# Side-chain swaps in a nanobody directed at an actinomycete ATPase

The target is an ATPase from Actinomycetes, or possibly one domain of it.

Target sequence: MGTVAAIGTRTGVCGLALAGVDVLVAEDPDAVRRAWRTLPATVALVLLTPEAAEALGDAVTAPATDRPLTVVLPS

Starting nanobody, numbered sequentially along the chain: QWQLVESGGGLVQAGGSLRLSCTASGFDSSTSVMGWYRQTAGNEREWVAFIAPDGTADYADSVKGRFTISRDNAKNTVYLQMNSLKPEDTAVYYCAAFDLRALRLSWGQGTPVTVSS

Predicted starting complex, target first:
């Protein structure tokens, strides 16, 4: 659908492609931040590995009107 | 075995309200992000709303202020309350569940909504 994306380590997110999620593999914090900045405007839900959520910080997890809903994947 | 079953669609006049329901079976939807999409003939499905397991919700700009998504985990059900309906809201509405434990996206069969002027 192009409305659900995932950001995180390859092992944490690669299986999500089979579920139809747009997967952006990012193995370190800088890669996570680049992936976040490149998300298309059509993305409404972003699934984050715990490591990716940590790299993005509270600015991503706080409610905001100009960004998609974020959810941290369970470990 | 995992199923999502929508109900509550129908014909309603503009300005009216409908409440859609989506009941999950075969899995516990409380760990899912639940959502609604809609589709008109000849177009791709359009995202309408998501609700996270913690109850945080977000909406497409076209429905903000008019539609409310909610969940009742005891009933394994998600709702879409649609108020101030317009003819352009006419579509087939699909429930979606992305289960965060199973990493699985499931779709309902759809429930048609027609808004007449």
């Amino acid at each position: 659908m192009g409305t659900v994306a995932a950001i995180g380590t390859r092992t944490g997110v690669c299986g999500l492609a089979l579920a139809g999620v747009d997967v952006l593999v990012a193995e370190d914090p800088d890669a996570v931040r680049r992936a976040w900045r490149t998300l298309p405007a059509t993305v409404a839900l972003v699934l984050l590995t715990p490591e990716a959520a940590e790299a993005l910080g509270d600015a991503v997890t706080a409610p905001a009107t100009d960004r998609p809903l974020t959810v941290v994947l369970p470990s | 075995q995992w199923q999502l079953v929508e109900s509550g669609g129908g014909l309603v006049q503009a300005g009216g309200s409908l409440r859609l329901s989506c009941t999950a079976s075969g899995f516990d939807s409380s760990t899912s992000v639940m959502g609604w999409y809609r589709q008109t003939a000849g177009n791709e499905r359009e995202w309408v709303a998501f609700i996270a397991p913690d109850g945080t919700a977000d909406y497409a700009d076209s429905v903000k202020g008019r539609f409310t998504i909610s969940r009742d985990n005891a009933k394994n059900t998600v709702y879409l309350q649609m108020n101030s309906l317009k003819p352009e809201d006419t579509a087939v509405y699909y429930c979606a569940a992305f289960d965060l434990r199973a990493l699985r996206l499931s779709w309902g069969q759809g429930t048609p909504v027609t808004v007449s002027s």

All structures and binding effects described here are computed predictions, not measurements.

1. The first variant combines A52P and L105F. In the starting nanobody, which is the initial template, A52 in CDR2 rests on target L69, and L105 in CDR3 grazes target A19. Predicted affinity is far lower than the template's, and both swaps are dropped. No reliable bound arrangement emerges. Proline may distort CDR2, or phenylalanine may be too bulky, but their effects cannot be separated.

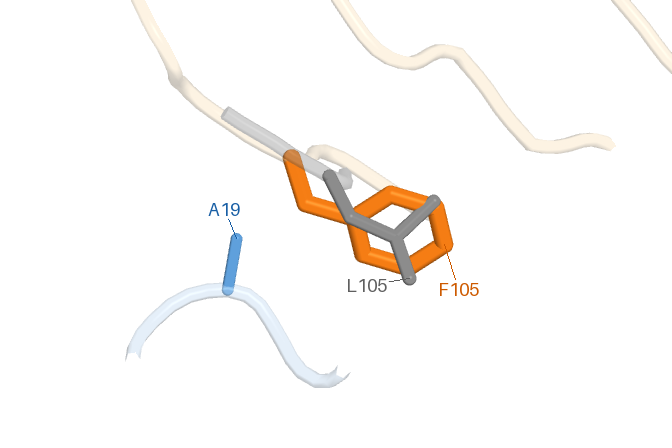
L105F near target A19, with the variant overlaid on the template's pose and the old side chain in gray, the new one in orange and the target in blue. Here and below, any dashes link polar atoms that lie close in one sampled model; the discussion ignores those that don't recur across predictions.

2. L100R replaces a CDR3 leucine that lies against target V71 and P74. The binder bearing it is predicted to engage the target far less tightly than the template does. It cannot be placed with confidence, probably because a long, charged side chain is costly to bury against nonpolar residues.

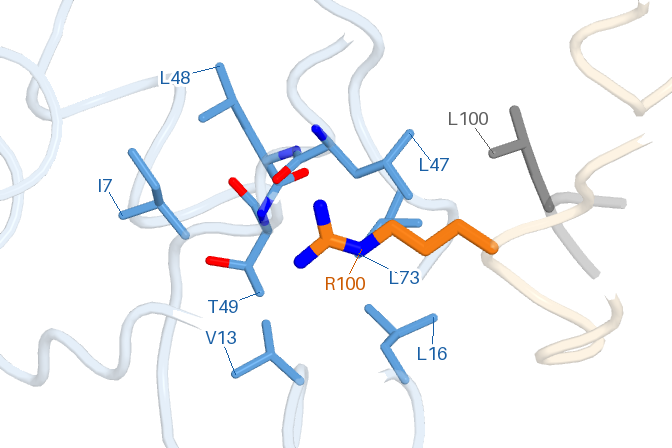
L100R overlaid on the template's pose, among target residues including L16, L47 and L73.

3. V33I enlarges the CDR1 valine that contacts target L45 and V71. In summary, the prediction is a large setback. The variant has no dependable binding mode. Isoleucine keeps the greasy, branched character of valine and adds just one carbon, so the likely problem is a lack of room.

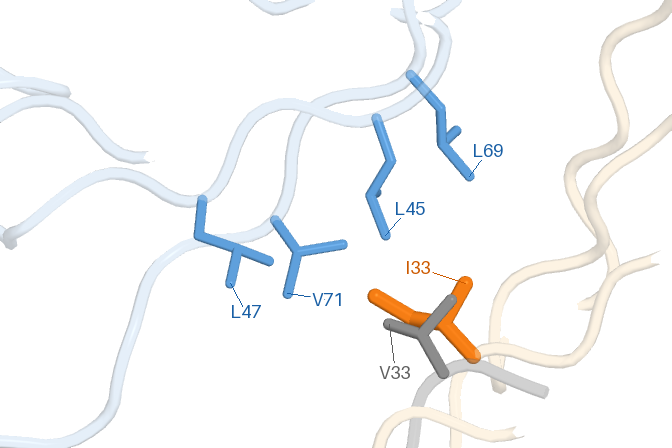
V33I beside target L45, L47, L69 and V71.

4. D58H changes a CDR2 aspartate that only brushes target R67 and L69. For this swap, predicted binding is higher, and the variant becomes the template. H58 sits against target A44, P68 and L69 and forms a hydrogen bond to the backbone of R67. Binder K64 also gains contact with target T65, including a hydrogen bond to its backbone. The histidine ring plausibly suits this site because it can cover nonpolar surface while still offering a polar partner to the main chain.

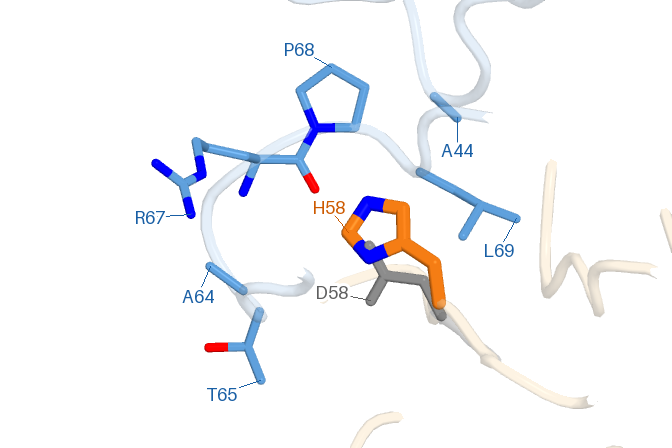
D58H with target A44, T65, R67, P68 and L69.

5. F98L shrinks a CDR3 phenylalanine that touches target L16, V21 and L47 in the starting design but has no consistent partner in the current template. This swap improves modelled binding and is carried forward. L98 meets target L47, and binder F50 regains a contact with target V4. The smaller side chain may let the neighbouring surfaces settle together more easily than the rigid ring does.

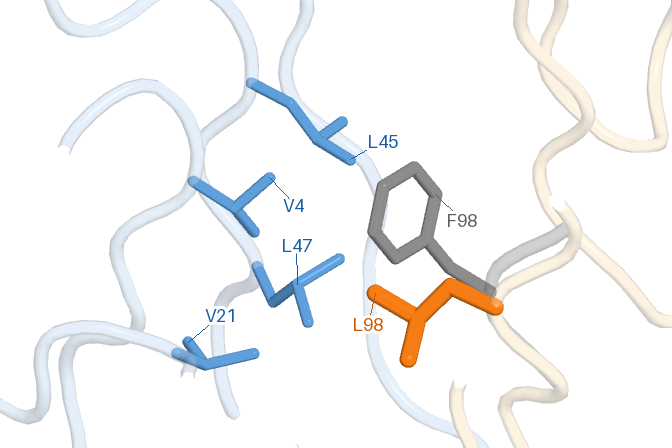
F98L among target V4, V21, L45 and L47.

6. A52W puts tryptophan in place of the small CDR2 residue resting on target L69. What it produces in the prediction is much weaker binding. No credible complex results, which suggests that the space occupied by a methyl group cannot take an indole ring.

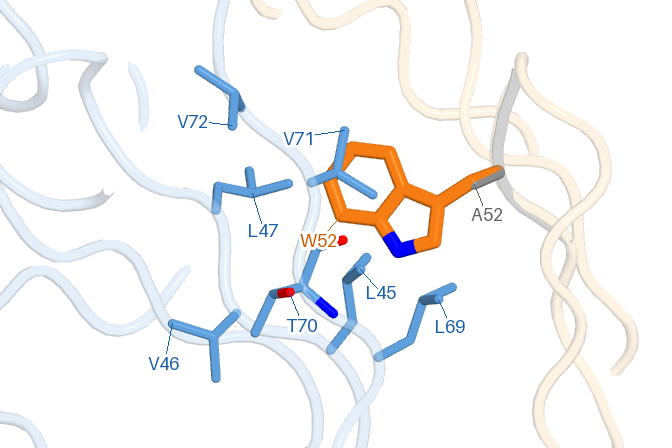
A52W overlaid on the template's pose, with target L45 to L47 and L69 to V72.

7. T56Y and R101L are made together. In the template, T56 in CDR2 touches target P63 and L69, while R101 in CDR3 touches target P74. The variant's computed affinity is far lower, and neither swap is kept. Both new residues retain the old partners, and binder L100 even recovers a contact with target V71 that this template lacks. The contacts therefore do not explain the loss, and neither swap can be singled out.

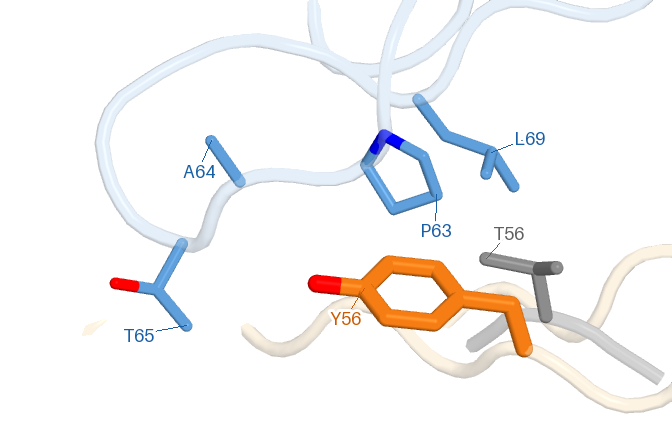
T56Y near target P63, A64, T65 and L69.

8. A52F places a phenyl ring on the binder alanine next to target L69. This binder is expected to hold the target much less tightly than the template does. Its position on the target is uncertain, as with tryptophan, and crowding is again the likely cause.

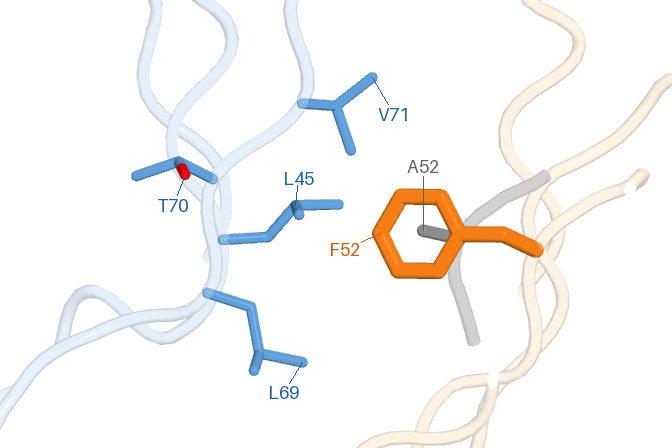
A52F beside target L45, L69, T70 and V71.

9. F50S removes the CDR2 ring that lies across target V4, A44 and L45. The predicted result is a severe setback. No well-defined complex remains, presumably because a small, polar serine cannot cover the hydrophobic patch that phenylalanine spans.

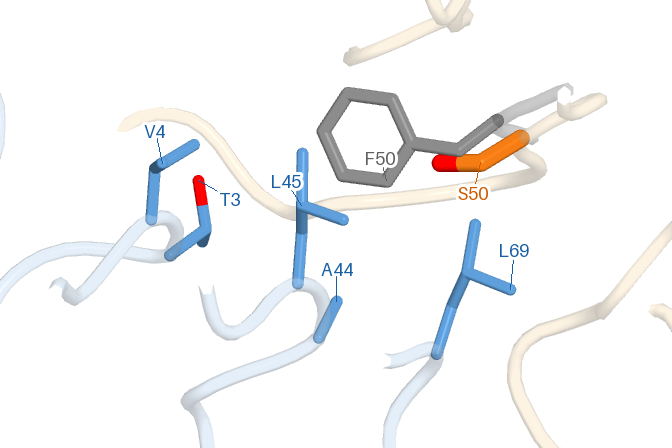
F50S with target T3, V4, A44, L45 and L69.

10. R101Y and L105M both alter CDR3, where R101 contacts target P74 and L105 only just reaches target A19. For this pair, predicted binding is higher, and both swaps enter the template. Y101 stays on P74, M105 makes fuller contact with A19, and binder L100 picks up target V71. Aromatic rings often stack well on proline, and flexible methionine may reach where branched leucine cannot, but either swap or both could account for the gain.

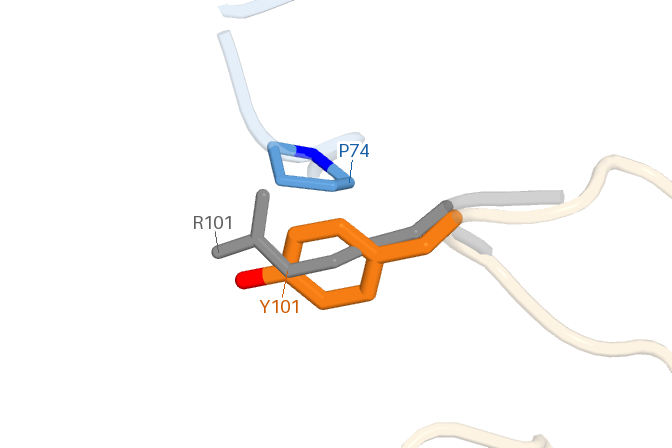
R101Y next to target P74.

11. Y101L exchanges the binder tyrosine on target P74 for leucine, leaving M105 in place. The swap worsens modelled binding, so tyrosine stays. L101 still touches P74, but binder L100 loses target V71. The ring may offer proline a better surface and help position the loop, although variant 7 shows that the V71 contact can coexist with L101.

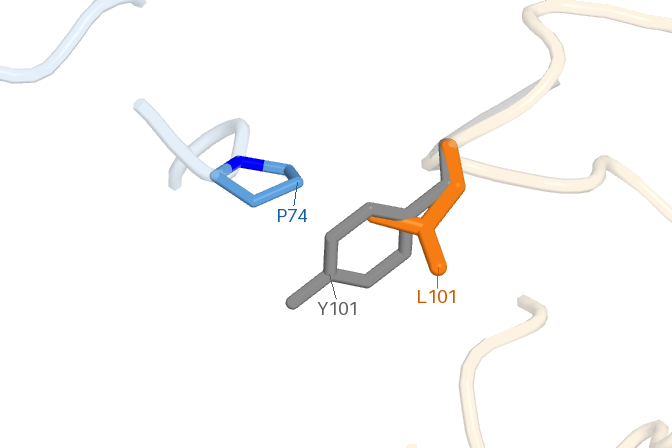
Y101L next to target P74.

12. V33L lengthens the CDR1 side chain facing target L45 and V71. It produces far weaker predicted binding. The variant finds no reliable seat on the target. Leucine and isoleucine branch differently yet fare alike, which points to their extra size as the difficulty.

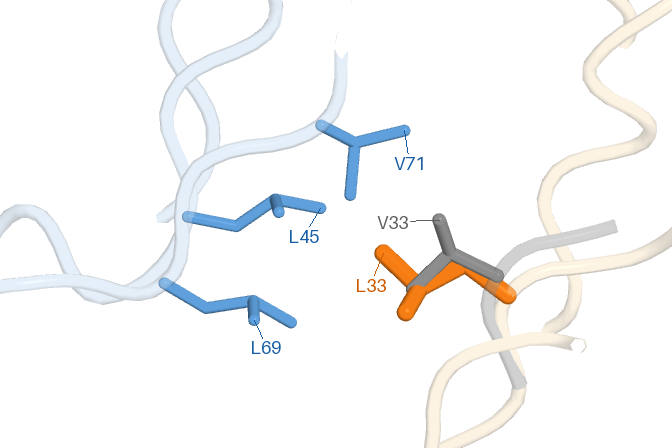
V33L beside target L45, L69 and V71.

13. L100R and Y101L change adjacent CDR3 residues, the first touching target V71 and P74 and the second P74 alone. Affinity is predicted to be far lower than the template's. The bound geometry is too uncertain to assign contacts. Each swap is also unfavorable alone, in variants 2 and 11, and there is no sign that one compensates for the other.

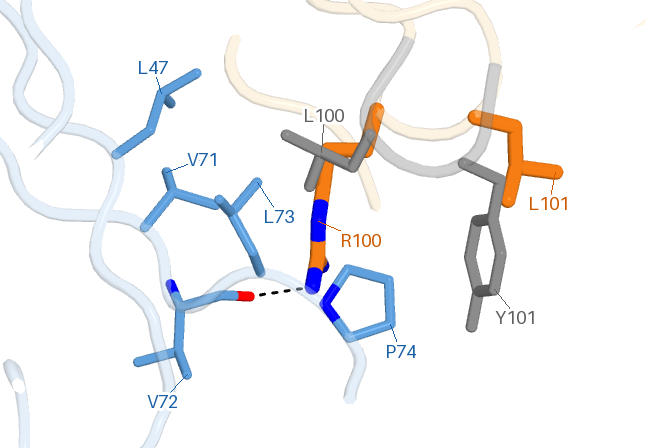
L100R and Y101L with target L47 and V71 to P74.

14. H58E and L100K introduce opposite charges at separate sites. Binder H58 contacts target A44, P68, L69 and the R67 backbone, while binder L100 lies on target V71 and P74. The doubly changed binder is modelled as engaging the target far less tightly. No trustworthy complex is obtained. Glutamate restores an acid where histidine outperforms aspartate, and lysine resembles the arginine already tried at position 100, so either could be responsible.

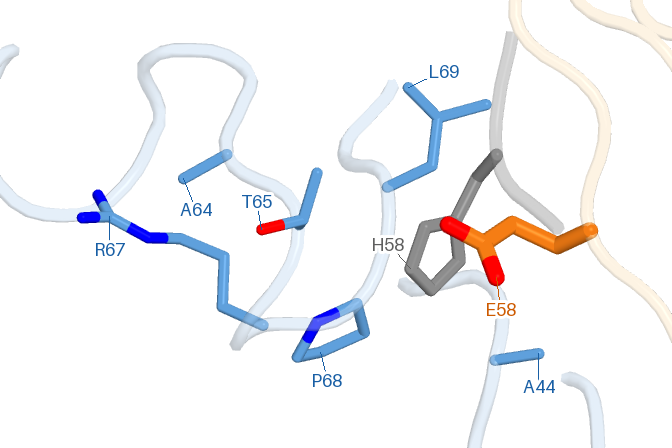
H58E with target A44, T65, R67, P68 and L69.

15. L98I moves the branch point of the CDR3 leucine that meets target L47. The prediction amounts to a setback, and leucine is retained. I98 touches target V4 instead of L47, and binder L100 gains target L73. These new contacts apparently do not make up for the fit of leucine, suggesting that shape matters here even at equal size.

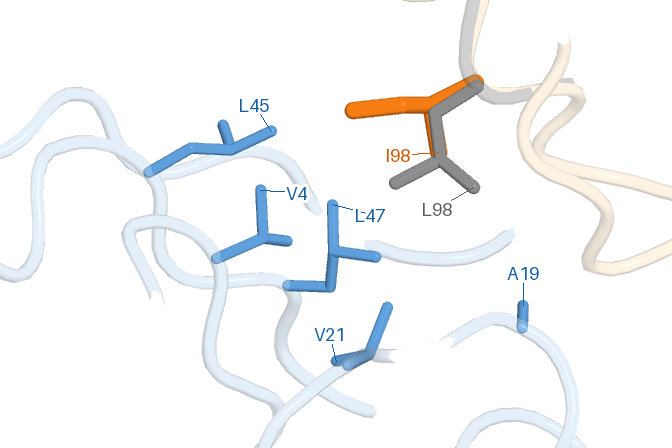
L98I among target V4, A19, V21, L45 and L47.

16. M105Y replaces the CDR3 methionine lying against target A19. For this variant, computed binding is much lower. Y105 keeps A19 and adds target V4, so lost contacts are not the explanation. A rigid ring with a polar tip may be harder to accommodate than a pliable methionine.

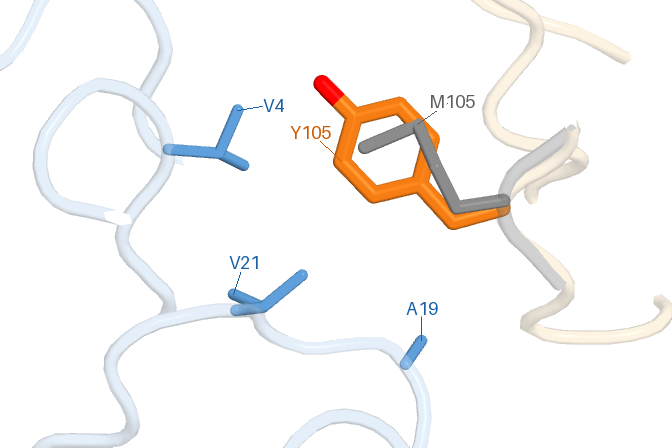
M105Y near target V4, A19 and V21.

17. Consider T56W, which enlarges the CDR2 threonine touching target P63 and L69. It worsens predicted binding and is not adopted. W56 remains on P63 but no longer meets L69, perhaps because the large ring cannot sit where threonine does.

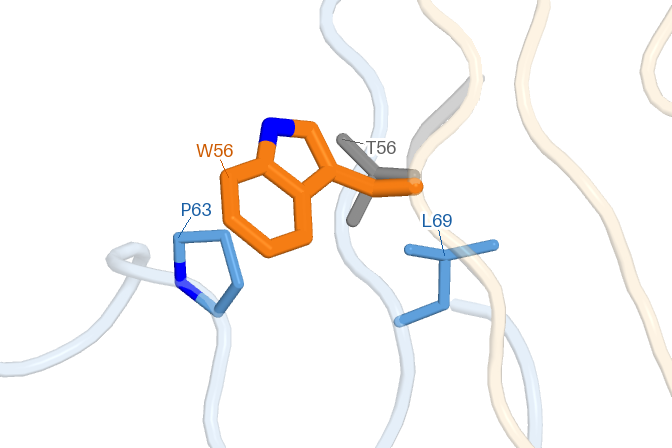
T56W beside target P63 and L69.

18. L103D puts an acid in place of the CDR3 leucine that contacts L16 in a target helix. The expected effect is much weaker binding. D103 lies against target G15 and L16, but neither has a side chain able to pair with a carboxylate. The swap probably trades a hydrophobic contact for the cost of stripping water from a charge.

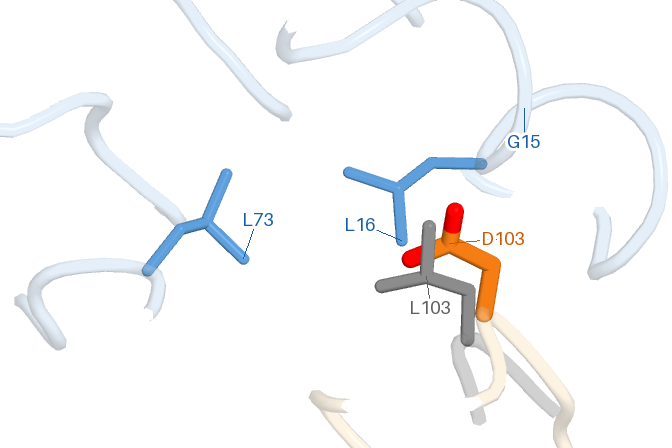
L103D with target G15, L16 and L73.

19. T56I substitutes a nonpolar side chain for the binder threonine on target P63 and L69. The predicted change is about neutral, and the template keeps threonine. I56 has the same partners. The threonine hydroxyl thus seems dispensable, and a compact, beta-branched shape may matter more than polarity.

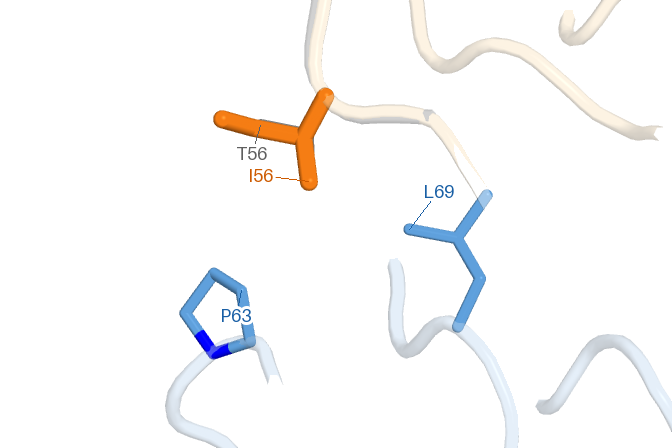
T56I beside target P63 and L69.

The best design overall is variant 10, which carries D58H, F98L, R101Y and L105M. It is predicted to bind far better than the starting nanobody, and its interface is modelled with confidence.

Final sequence: QWQLVESGGGLVQAGGSLRLSCTASGFDSSTSVMGWYRQTAGNEREWVAFIAPDGTAHYADSVKGRFTISRDNAKNTVYLQMNSLKPEDTAVYYCAALDLYALRMSWGQGTPVTVSS

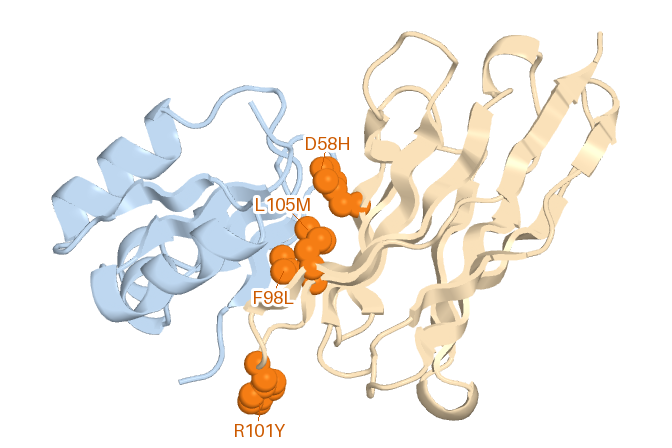
The whole final complex, with the target in pale blue, the binder in pale orange and the side chains that differ from the start as orange spheres.

The predictions favor a binder that covers the target's nonpolar strand residues with closely sized hydrophobic side chains. Binder V33 fits against target L45 and V71, and binder A52 against target L69; every enlargement tried at these two positions fares badly. The ring of binder F50 spans target V4, A44 and L45, whereas position 98, facing target L47, does better with leucine than with phenylalanine or isoleucine. Elsewhere in CDR3, the favored residues are leucine at 100 for target V71 and P74, tyrosine at 101 for P74, and leucine at 103 for L16. At 105, beside target A19, methionine is preferred to tyrosine, though its advantage over leucine is never tested alone.

Polar groups appear useful where they have a partner, as when binder H58 bonds to the backbone of target R67 while covering nearby nonpolar residues. Position 56 accepts threonine or isoleucine. In the binder framework, Y37 and K64 form hydrogen bonds to target T3 and the T65 backbone respectively, and W47 rests on target T3 and A44, but no swap tests their importance. The predictions argue against charge at 100 or 103, a return to an acid at 58, a small polar residue at 50, added bulk at 33 or 52, and large aromatic rings at 56 or 105.